Student: What are the two sequences?

Tutor: The target is an ImmA/IrrE family metallo-endopeptidase from Tomitella fengzijianii, possibly just one domain: MRVRIEVVDPGPGRLGSYSHRRRTIRLRPGMNRRQARSVLAHELAHAHRGDEPTGSGWMDLRAEREADRLAAEYLIEADEVRIAEVAYGPNWPAIAYELEVSDHLLAVWRAERRRKVTCG

The starting binder is an antibody Fv, numbered sequentially along each chain: VH: QVQLVQSGAEVKKPGASVKVSCKASGYTFTRSDIVWVRQAPGQGLEWMGDLLPFINMAFYSENFKGRVTMTRDTSTSTVYMELSSLRSEDTAVYYCARRRGGRSPITHWGQGTLVTVSS VL: DIQMTQSPSSLSASVGDRVTITCQASQDIYNRLSWYQQKPGKAPKLLIYYAKLLQDGVPSRFSGSGSGQDYTLTISSLQPEDFATYYCLQTNDDPNTFGQGTKLEIK

Predicted complex (target, then binder):
């Protein structure tokens, strides 16, 4: 599947957006590297899932959570987190900054890892 | 193993442009950034900018903004750096290099490309 | 921009010596500092990252230390292959900046 990426205003209060009808991701201009990587991964997750807004609050919220989970899985590797923890200790903002991902996506990744350990 | 293989040496006249290629292998091309660093004869290392192949965006040093353009071709895992309006002081070895992101160490370097600008 | 000042700019030493090279950043860089070795005609090679972690394949005689603004590269027992130019690099902020280099020569 081919997806077009445009650096244009994605809409009010948004850093990025995805339209499945247009197969287009929009990224807000002027983002730093950390934001750009995290936002693009999230929108690519929507593209992979074929998401469109449904008008249902709970369905759209669920789609957002799944997009975050996939983006975090794509961007963050356990070995990279471990090495950053050796360097900075359990300073999660410093680790997210080092890995060039958003604080939010690192938190999502950490939550998913705790769920896997608990369930397994 | 990770490898970055650069195009060959070039001789250019002032005012011309040069385009240096950097072919990456041995890792997932889109998961790492490509850094361009130059070294004038007898001088230290100077950061020129990064290309983020994942998002196809570049972040340039202000010293080169307006003269440097970085692009990529994901189908060949290749990054290009083009420097325009060449001057004699642009004579240098140009390196491409790999790093995870802008806060990360540079882990792998290309062999370098000598660009000579002379009248 | 963060300035990186290396000391000394050049150093003469004998095989077996302990040598130290320092880098001072103009502001705190939170251990986002790497050390590189460069031999004539060659690309730089990573030695130390995150101020103190040894890159795979680098001999244990190389070590890094420091924090905040002040960082040190130490070679505990100098070998013939260690004569090179050494650079630090800060990656805390854009633009990333190198120190000016320290040329290590045989005495």
């Amino acid at each position: 599947m081919r997806v077009r990426i445009e650096v244009v205003d994605p809409g009010p209060g948004r850093l990025g957006s995805y339209s499945h009808r247009r197969r287009t991701i929009r990224l807000r201009p002027g983002m730093n590297r950390r934001q750009a990587r995290s936002v693009l991964a999230h929108e690519l997750a929507h593209a992979h899932r074929g998401d469109e807004p449904t008008g249902s609050g709970w369905m759209d919220l669920r789609a957002e959570r799944e997009a975050d989970r996939l983006a975090a899985e794509y961007l963050i590797e356990a070995d990279e987190v471990r090495i950053a923890e050796v360097a900075y200790g359990p300073n999660w903002p410093a680790i997210a900054y080092e890995l060039e991902v958003s604080d939010h996506l690192l938190a999502v990744w950490r939550a998913e890892r705790r769920r896997k350990v608990t369930c397994g | 193993q990770v490898q970055l293989v650069q195009s060959g040496a070039e001789v250019k006249k002032p005012g011309a442009s040069v385009k240096v290629s950097c072919k990456a292998s041995g890792y997932t091309f889109t998961r790492s950034d490509i850094v361009w660093v130059r070294q004038a004869p007898g001088q230290g290392l100077e950061w020129m900018g990064d290309l983020l192949p994942f998002i196809n965006m570049a972040f340039y040093s202000e010293n080169f903004k307006g003269r440097v353009t970085m692009t990529r071709d994901t189908s060949t895992s290749t990054v290009y750096m083009e420097l325009s309006s060449l001057r004699s002081e642009d004579t240098a070895v140009y390196y491409c290099a790999r790093r995870r992101g802008g806060r990360s160490p540079i882990t792998h370097w290309g062999q370098g490309t000598l660009v000579t600008v002379s009248s | 921009d963060i300035q990186m000042t290396q000391s000394p700019s050049s150093l003469s030493a004998s095989v077996g010596d302990r040598v130290t090279i320092t880098c001072q950043a103009s502001q705190d860089i939170y251990n986002r500092l790497s050390w590189y070795q460069q031999k004539p005609g060659k690309a730089p090679k990573l030695l130390i990252y995150y101020a103190k972690l040894l890159q795979d394949g680098v001999p244990s005689r190389f070590s890094g230390s420091g924090s905040g603004q002040d960082y040190t590269l130490t070679i505990s027992s100098l070998q013939p292959e260690d004569f090179a130019t050494y650079y630090c690099l800060q990656t805390n902020d854009d633009p990333n900046t190198f120190g000016q280099g320290t040329k290590l020569e045989i005495k």

Student: Where do they meet?

Tutor: On a largely helical target surface combining basic Arg33 and Arg37, acidic Glu77, Glu80, Glu98 and Glu100, and hydrophobic or aromatic residues such as Leu40, Tyr74, Tyr88 and Tyr97. Every structure and outcome here is a computer prediction, with nothing measured experimentally.

Student: What does the first round, heavy-chain R103N + light-chain Y30R, do?

Tutor: It is predicted to be harmful, leaving no reliable pose. Heavy-chain Arg103 in CDR-H3 forms a salt bridge with target Glu100 and a hydrogen bond with Tyr97, while light-chain Tyr30 only grazes target Tyr88. Short, neutral asparagine cannot keep that bridge, though either mutation could be responsible.

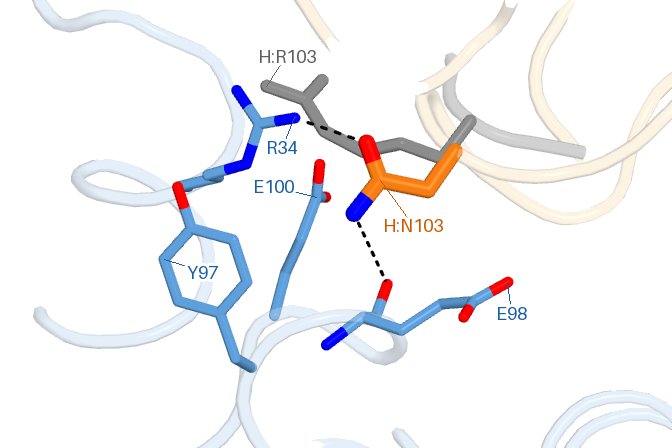
Heavy-chain R103N near target Tyr97, Glu98 and Glu100, with the old side chain gray, the new one orange and target residues blue. Here and below, any dashes link polar atoms that lie close in one sampled model; the description keeps to bonds found in a majority of the models.

Student: And heavy-chain R31F + R100D with light-chain D94E?

Tutor: The predicted effect is strongly negative, and the antibody cannot be confidently placed. Heavy-chain Arg31 and Arg100 pair with target Glu77 and Glu80, respectively. Phenylalanine removes one charge and aspartate reverses the other, which probably matters more than lengthening light-chain Asp94 opposite target Arg33.

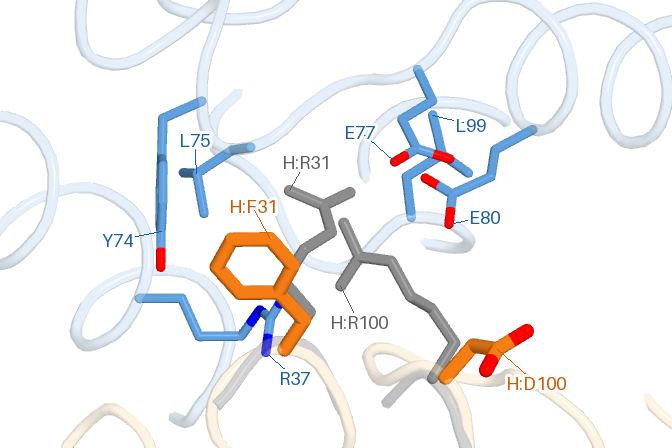
Heavy-chain R100D and R31F, laid onto the earlier pose, near target Tyr74, Glu77 and Glu80.

Student: What about light-chain R32N alone?

Tutor: That is predicted to be very harmful, with no dependable complex. Arg32 in CDR-L1 lies against target Tyr88 and Tyr97, hydrogen-bonds to the Ala94 backbone and pairs with Glu98. This single mutation isolates its importance: asparagine presumably lacks the necessary reach and charge.

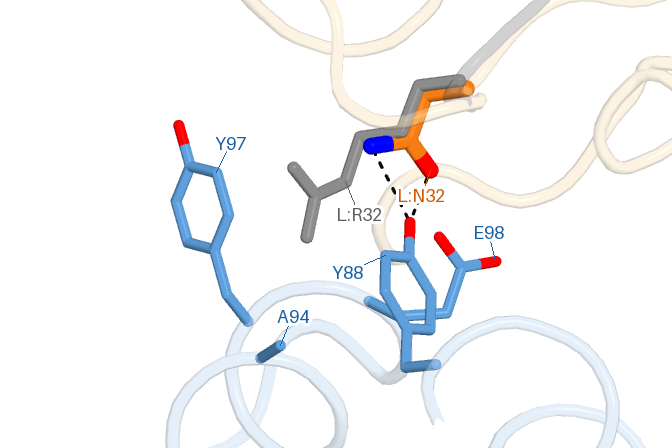
Light-chain R32N among target Tyr88, Ala94, Tyr97 and Glu98.

Student: How does heavy-chain G101E + S104T with light-chain R32D fare?

Tutor: The predicted effect is strongly negative, and the pose is uncertain. Heavy-chain Gly101 and Ser104 only brush target Glu100 and Glu98. The mutations remove light-chain Arg32 and bring two acids toward those glutamates, so repulsion may compound the lost salt bridge.

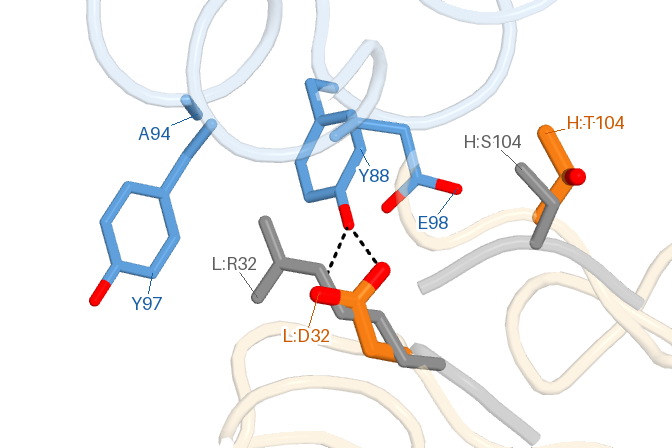
Light-chain R32D and heavy-chain S104T near target Tyr88, Tyr97 and Glu98.

Student: What happens with heavy-chain R31K + L52I + G101Q?

Tutor: This is predicted to be very helpful and becomes the current lead. On the heavy chain, Lys31 keeps the bridge to target Glu77, and Ile52 rests against target Arg37, whereas leucine meets Arg33. Gln101 also reaches target Arg37 and hydrogen-bonds to the backbones of Leu75 and Leu99.

An uncharged amide plausibly suits a spot between opposite charges, and glycine has no side chain to offer. Still, the three mutations share the credit, and heavy-chain Gly102 and Arg103 give up hydrogen bonds to target Glu100 and Tyr97.

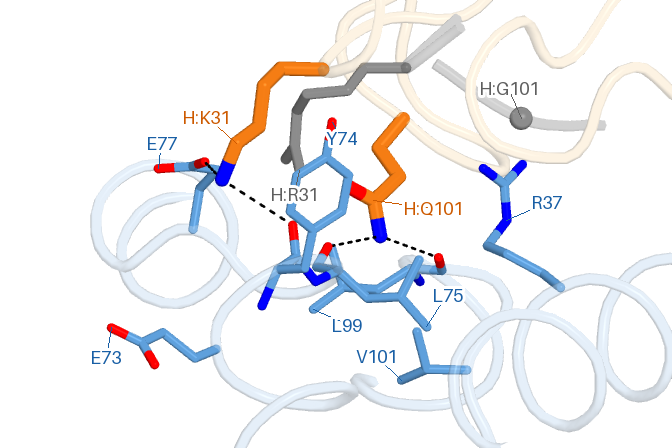
Heavy-chain R31K and G101Q with target Arg37, Tyr74, Leu75, Glu77 and Leu99.

Student: Next is heavy-chain S104Y with light-chain R32V + D94Q.

Tutor: Against the current lead, the predicted effect is strongly negative, with no trustworthy placement. Neutral replacements cannot keep the bridges from light-chain Arg32 to target Glu98 or light-chain Asp94 to target Arg33. Losing Arg32 could suffice, so we learn little about the bulky heavy-chain Tyr104.

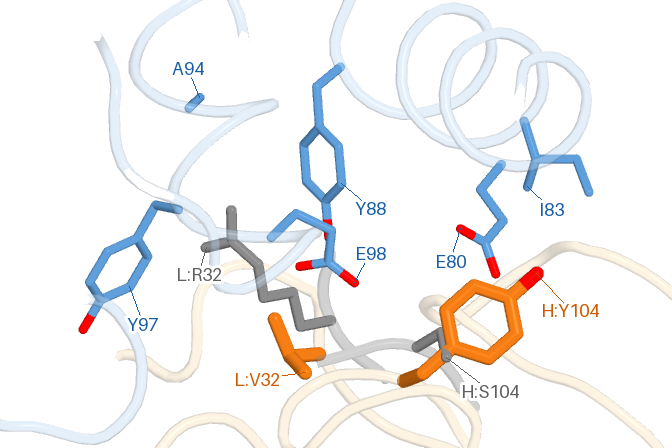
Light-chain R32V and heavy-chain S104Y near target Tyr88, Tyr97 and Glu98.

Student: And heavy-chain R100N + R103N with light-chain N31W?

Tutor: These are predicted to be very harmful, leaving the binding arrangement unresolved. Light-chain Asn31 has no steady contact, but the two heavy-chain arginines pair with target Glu80 and Glu100. Removing both charges from CDR-H3 is the likeliest explanation.

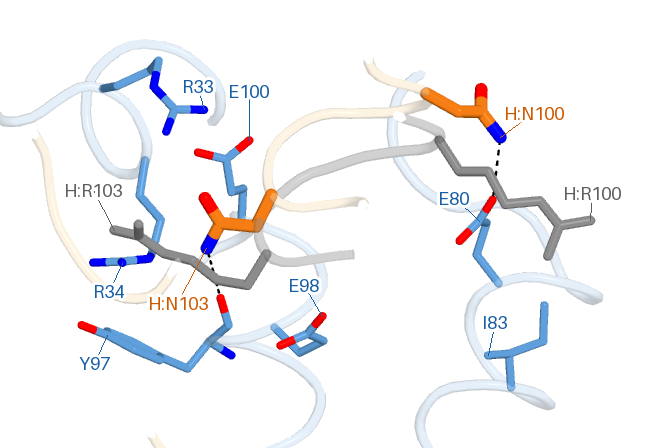
Heavy-chain R103N and R100N near target Glu80, Tyr97, Glu98 and Glu100.

Student: What does heavy-chain I55L do?

Tutor: It is predicted to be helpful, so it joins the current lead. Both side chains touch target Ala36, Arg37 and Leu40. However, neighboring heavy-chain Ile52 gains contact with target Arg33, and heavy-chain Phe54 with target Arg37 and Leu40. Leucine branches farther from the backbone, which may let CDR-H2 settle more snugly against the helix.

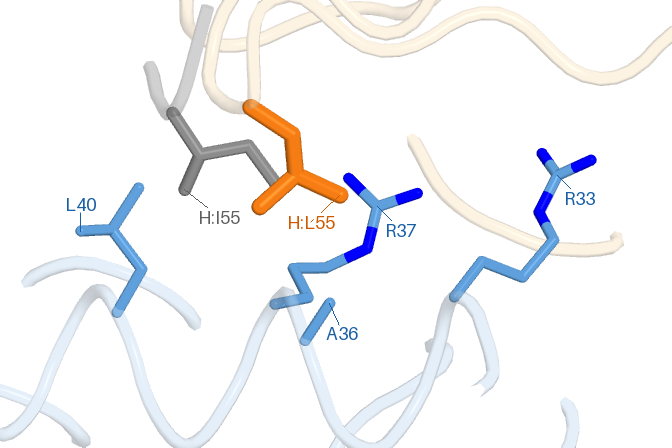
Heavy-chain I55L beside target Arg33, Ala36, Arg37 and Leu40.

Student: And heavy-chain K31L?

Tutor: Here the predicted effect is negative. Leucine preserves the contact with target Tyr74 but loses the salt bridge to Glu77. Lysine apparently does two jobs, laying its carbon chain against the ring and offering its charged tip to the acid.

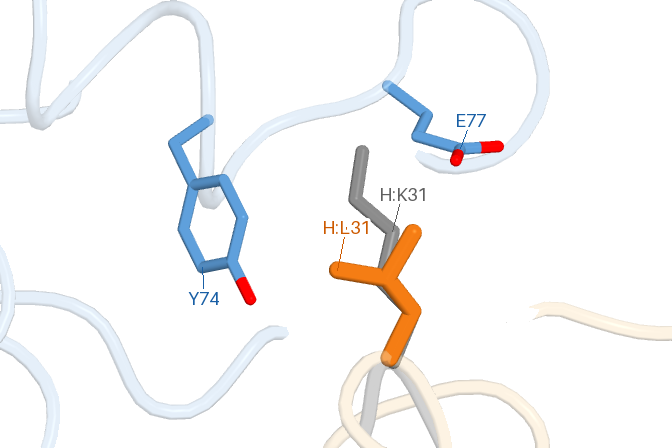
Heavy-chain K31L beside target Tyr74 and Glu77.

Student: How about heavy-chain I106L with light-chain Y49I?

Tutor: The pair is predicted to be harmless, with no real gain, so the current lead stays. Heavy-chain position 106 makes no steady target contact with either residue. Light-chain framework position 49 only skims target Ile83 before and after, so little seems to be at stake.

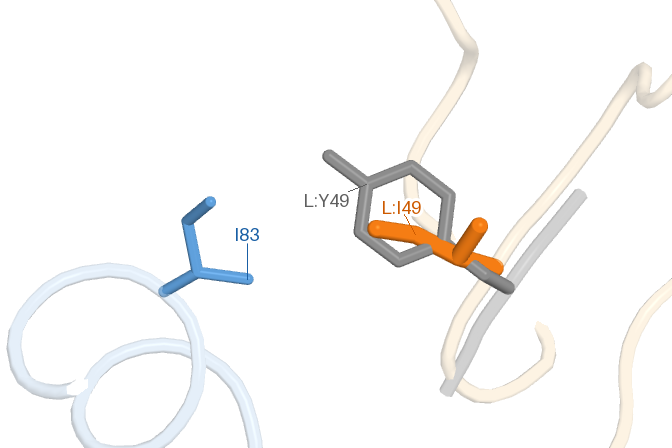
Light-chain Y49I near target Ile83.

Student: What about light-chain Y49I + P95V?

Tutor: The predicted effect is neutral, and neither is kept this round. Position 95 in CDR-L3 stays out of steady contact, and Ile49 again skims target Ile83. Elsewhere, heavy-chain Arg103 regains its hydrogen bond to target Tyr97, while light-chain Asp94 approaches the like charge of target Glu100; these may offset each other.

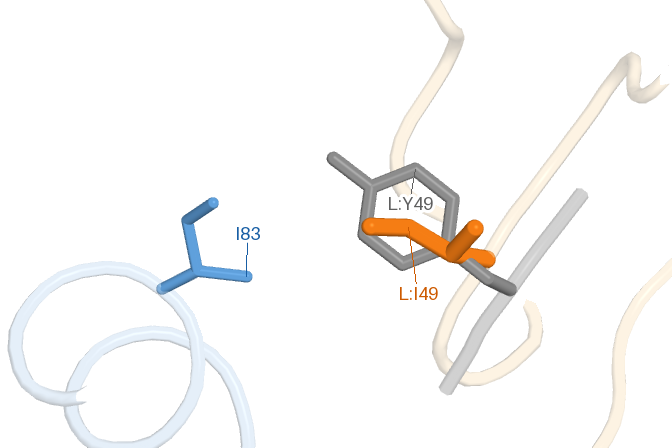
Light-chain Y49I with target Ile83.

Student: And heavy-chain I52L + Q101P with light-chain N96L?

Tutor: That combination is predicted to be very harmful. Heavy-chain Pro101 still touches target Arg37 but cannot donate glutamine's hydrogen bonds to the Leu75 and Leu99 backbones, and it may reshape the loop. Heavy-chain Leu52 keeps target Arg33 but loses Arg37, while light-chain position 96 remains without steady contact. Heavy-chain Asp33 also loses its bridge to target Arg33, so the damage appears widespread and cannot be assigned to one mutation.

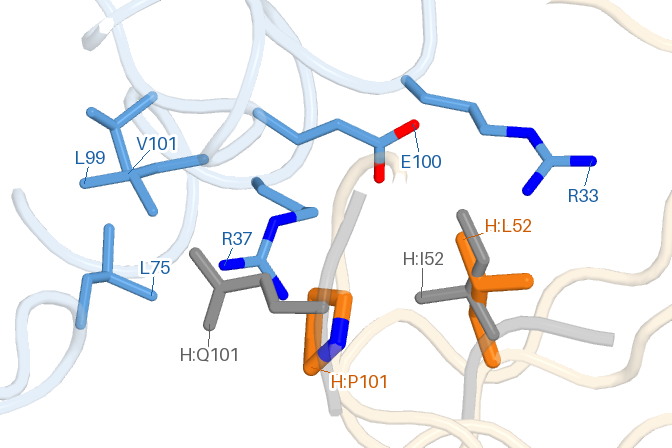
Heavy-chain Q101P and I52L with target Arg33, Arg37, Leu75 and Leu99.

Student: What comes of heavy-chain K31N + F59R + R103K?

Tutor: Their predicted effect is negative. On the heavy chain, Asn31 loses the bridge to target Glu77 and hardly reaches Tyr74. Arg59 keeps phenylalanine's contact with target Arg33 but puts like charges together. Lys103 preserves arginine's contacts, including the bridge to target Glu100, so the other two mutations look more suspect.

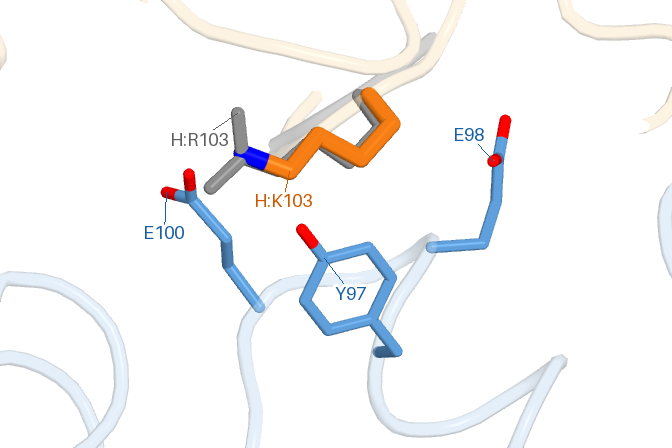
Heavy-chain R103K with target Tyr97, Glu98 and Glu100.

Student: And light-chain Y30P + P95V?

Tutor: This is predicted to be helpful, and both enter the current lead. Light-chain Pro30 retains tyrosine's backbone hydrogen bond to target Tyr88, and Val95 has no steady contact. Heavy-chain Arg103 recovers its hydrogen bond to target Tyr97, but light-chain Asp94 trades its bridge to target Arg33 for simple contact and nears Glu100.

These contacts do not clearly explain the gain. Since P95V is neutral alongside Y49I, proline may help by stiffening CDR-L1, but Y30P is never tested alone.

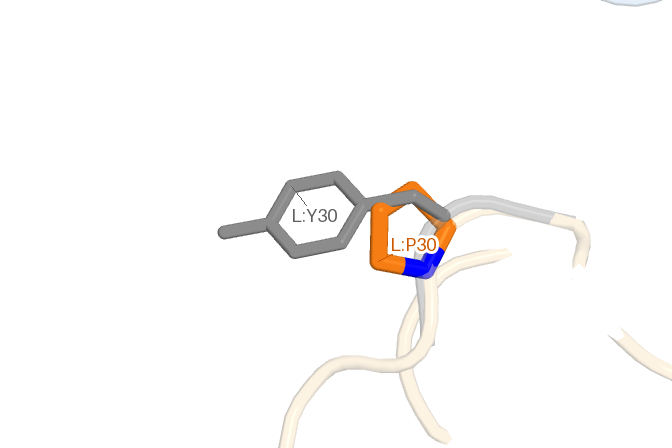
Light-chain Y30P, with no target residue close enough to be drawn.

Student: What about heavy-chain Q101E + R103Q with light-chain R32E?

Tutor: The predicted effect is strongly negative, and no convincing pose emerges. The mutations remove the arginines pairing with target Glu98 and Glu100 and add two acids nearby, probably turning attraction into repulsion. Heavy-chain Glu101 also cannot replace glutamine's hydrogen bond to the backbone of target Leu99.

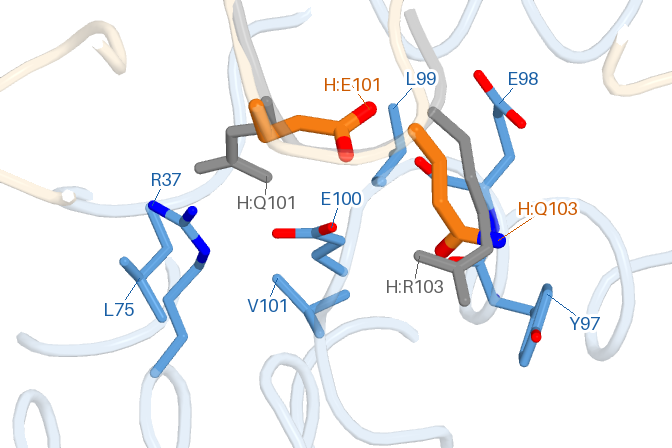
Heavy-chain R103Q and Q101E near target Arg37, Glu98, Leu99 and Glu100.

Student: Which design is best overall?

Tutor: The one carrying heavy-chain R31K + L52I + I55L + G101Q and light-chain Y30P + P95V. It is predicted to be far better than the start, with a confidently modelled interface: VH: QVQLVQSGAEVKKPGASVKVSCKASGYTFTKSDIVWVRQAPGQGLEWMGDLIPFLNMAFYSENFKGRVTMTRDTSTSTVYMELSSLRSEDTAVYYCARRRQGRSPITHWGQGTLVTVSS VL: DIQMTQSPSSLSASVGDRVTITCQASQDIPNRLSWYQQKPGKAPKLLIYYAKLLQDGVPSRFSGSGSGQDYTLTISSLQPEDFATYYCLQTNDDVNTFGQGTKLEIK

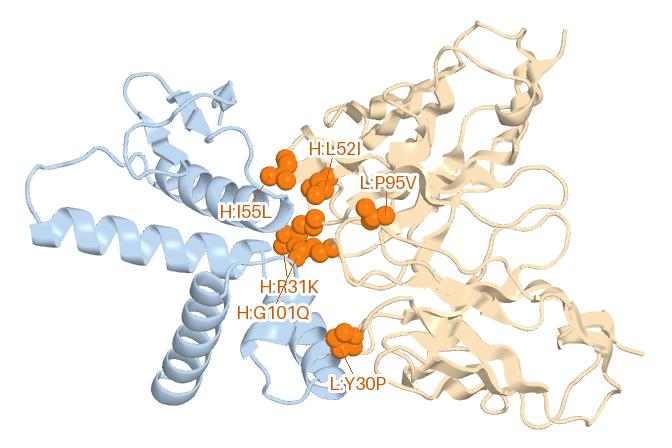
The final complex, with the target pale blue, the binder pale orange and side chains that differ from the start as orange spheres.

Student: So what does this target want from a binder?

Tutor: The predictions favor long, positive side chains facing its acids. The clearest cases are light-chain Arg32, at target Glu98 and its neighboring tyrosines, and heavy-chain Lys31, at target Glu77 and Tyr74. Heavy-chain Arg100 and Arg103 also look worth keeping near target Glu80 and Glu100, though they only change alongside other mutations.

They also favor neutral, hydrogen-bonding glutamine at heavy-chain position 101 and hydrophobic heavy-chain Ile52, Phe54 and Leu55 along the target helix bearing Arg37 and Leu40. Heavy-chain Asp33 and Asp50, never varied, pair with target Arg33, and Asp33 also with Arg37.

They disfavor neutralizing or reversing the binder's positive anchors, and probably also proline at heavy-chain position 101, acids facing the target's glutamates and extra positive charge beside target Arg33.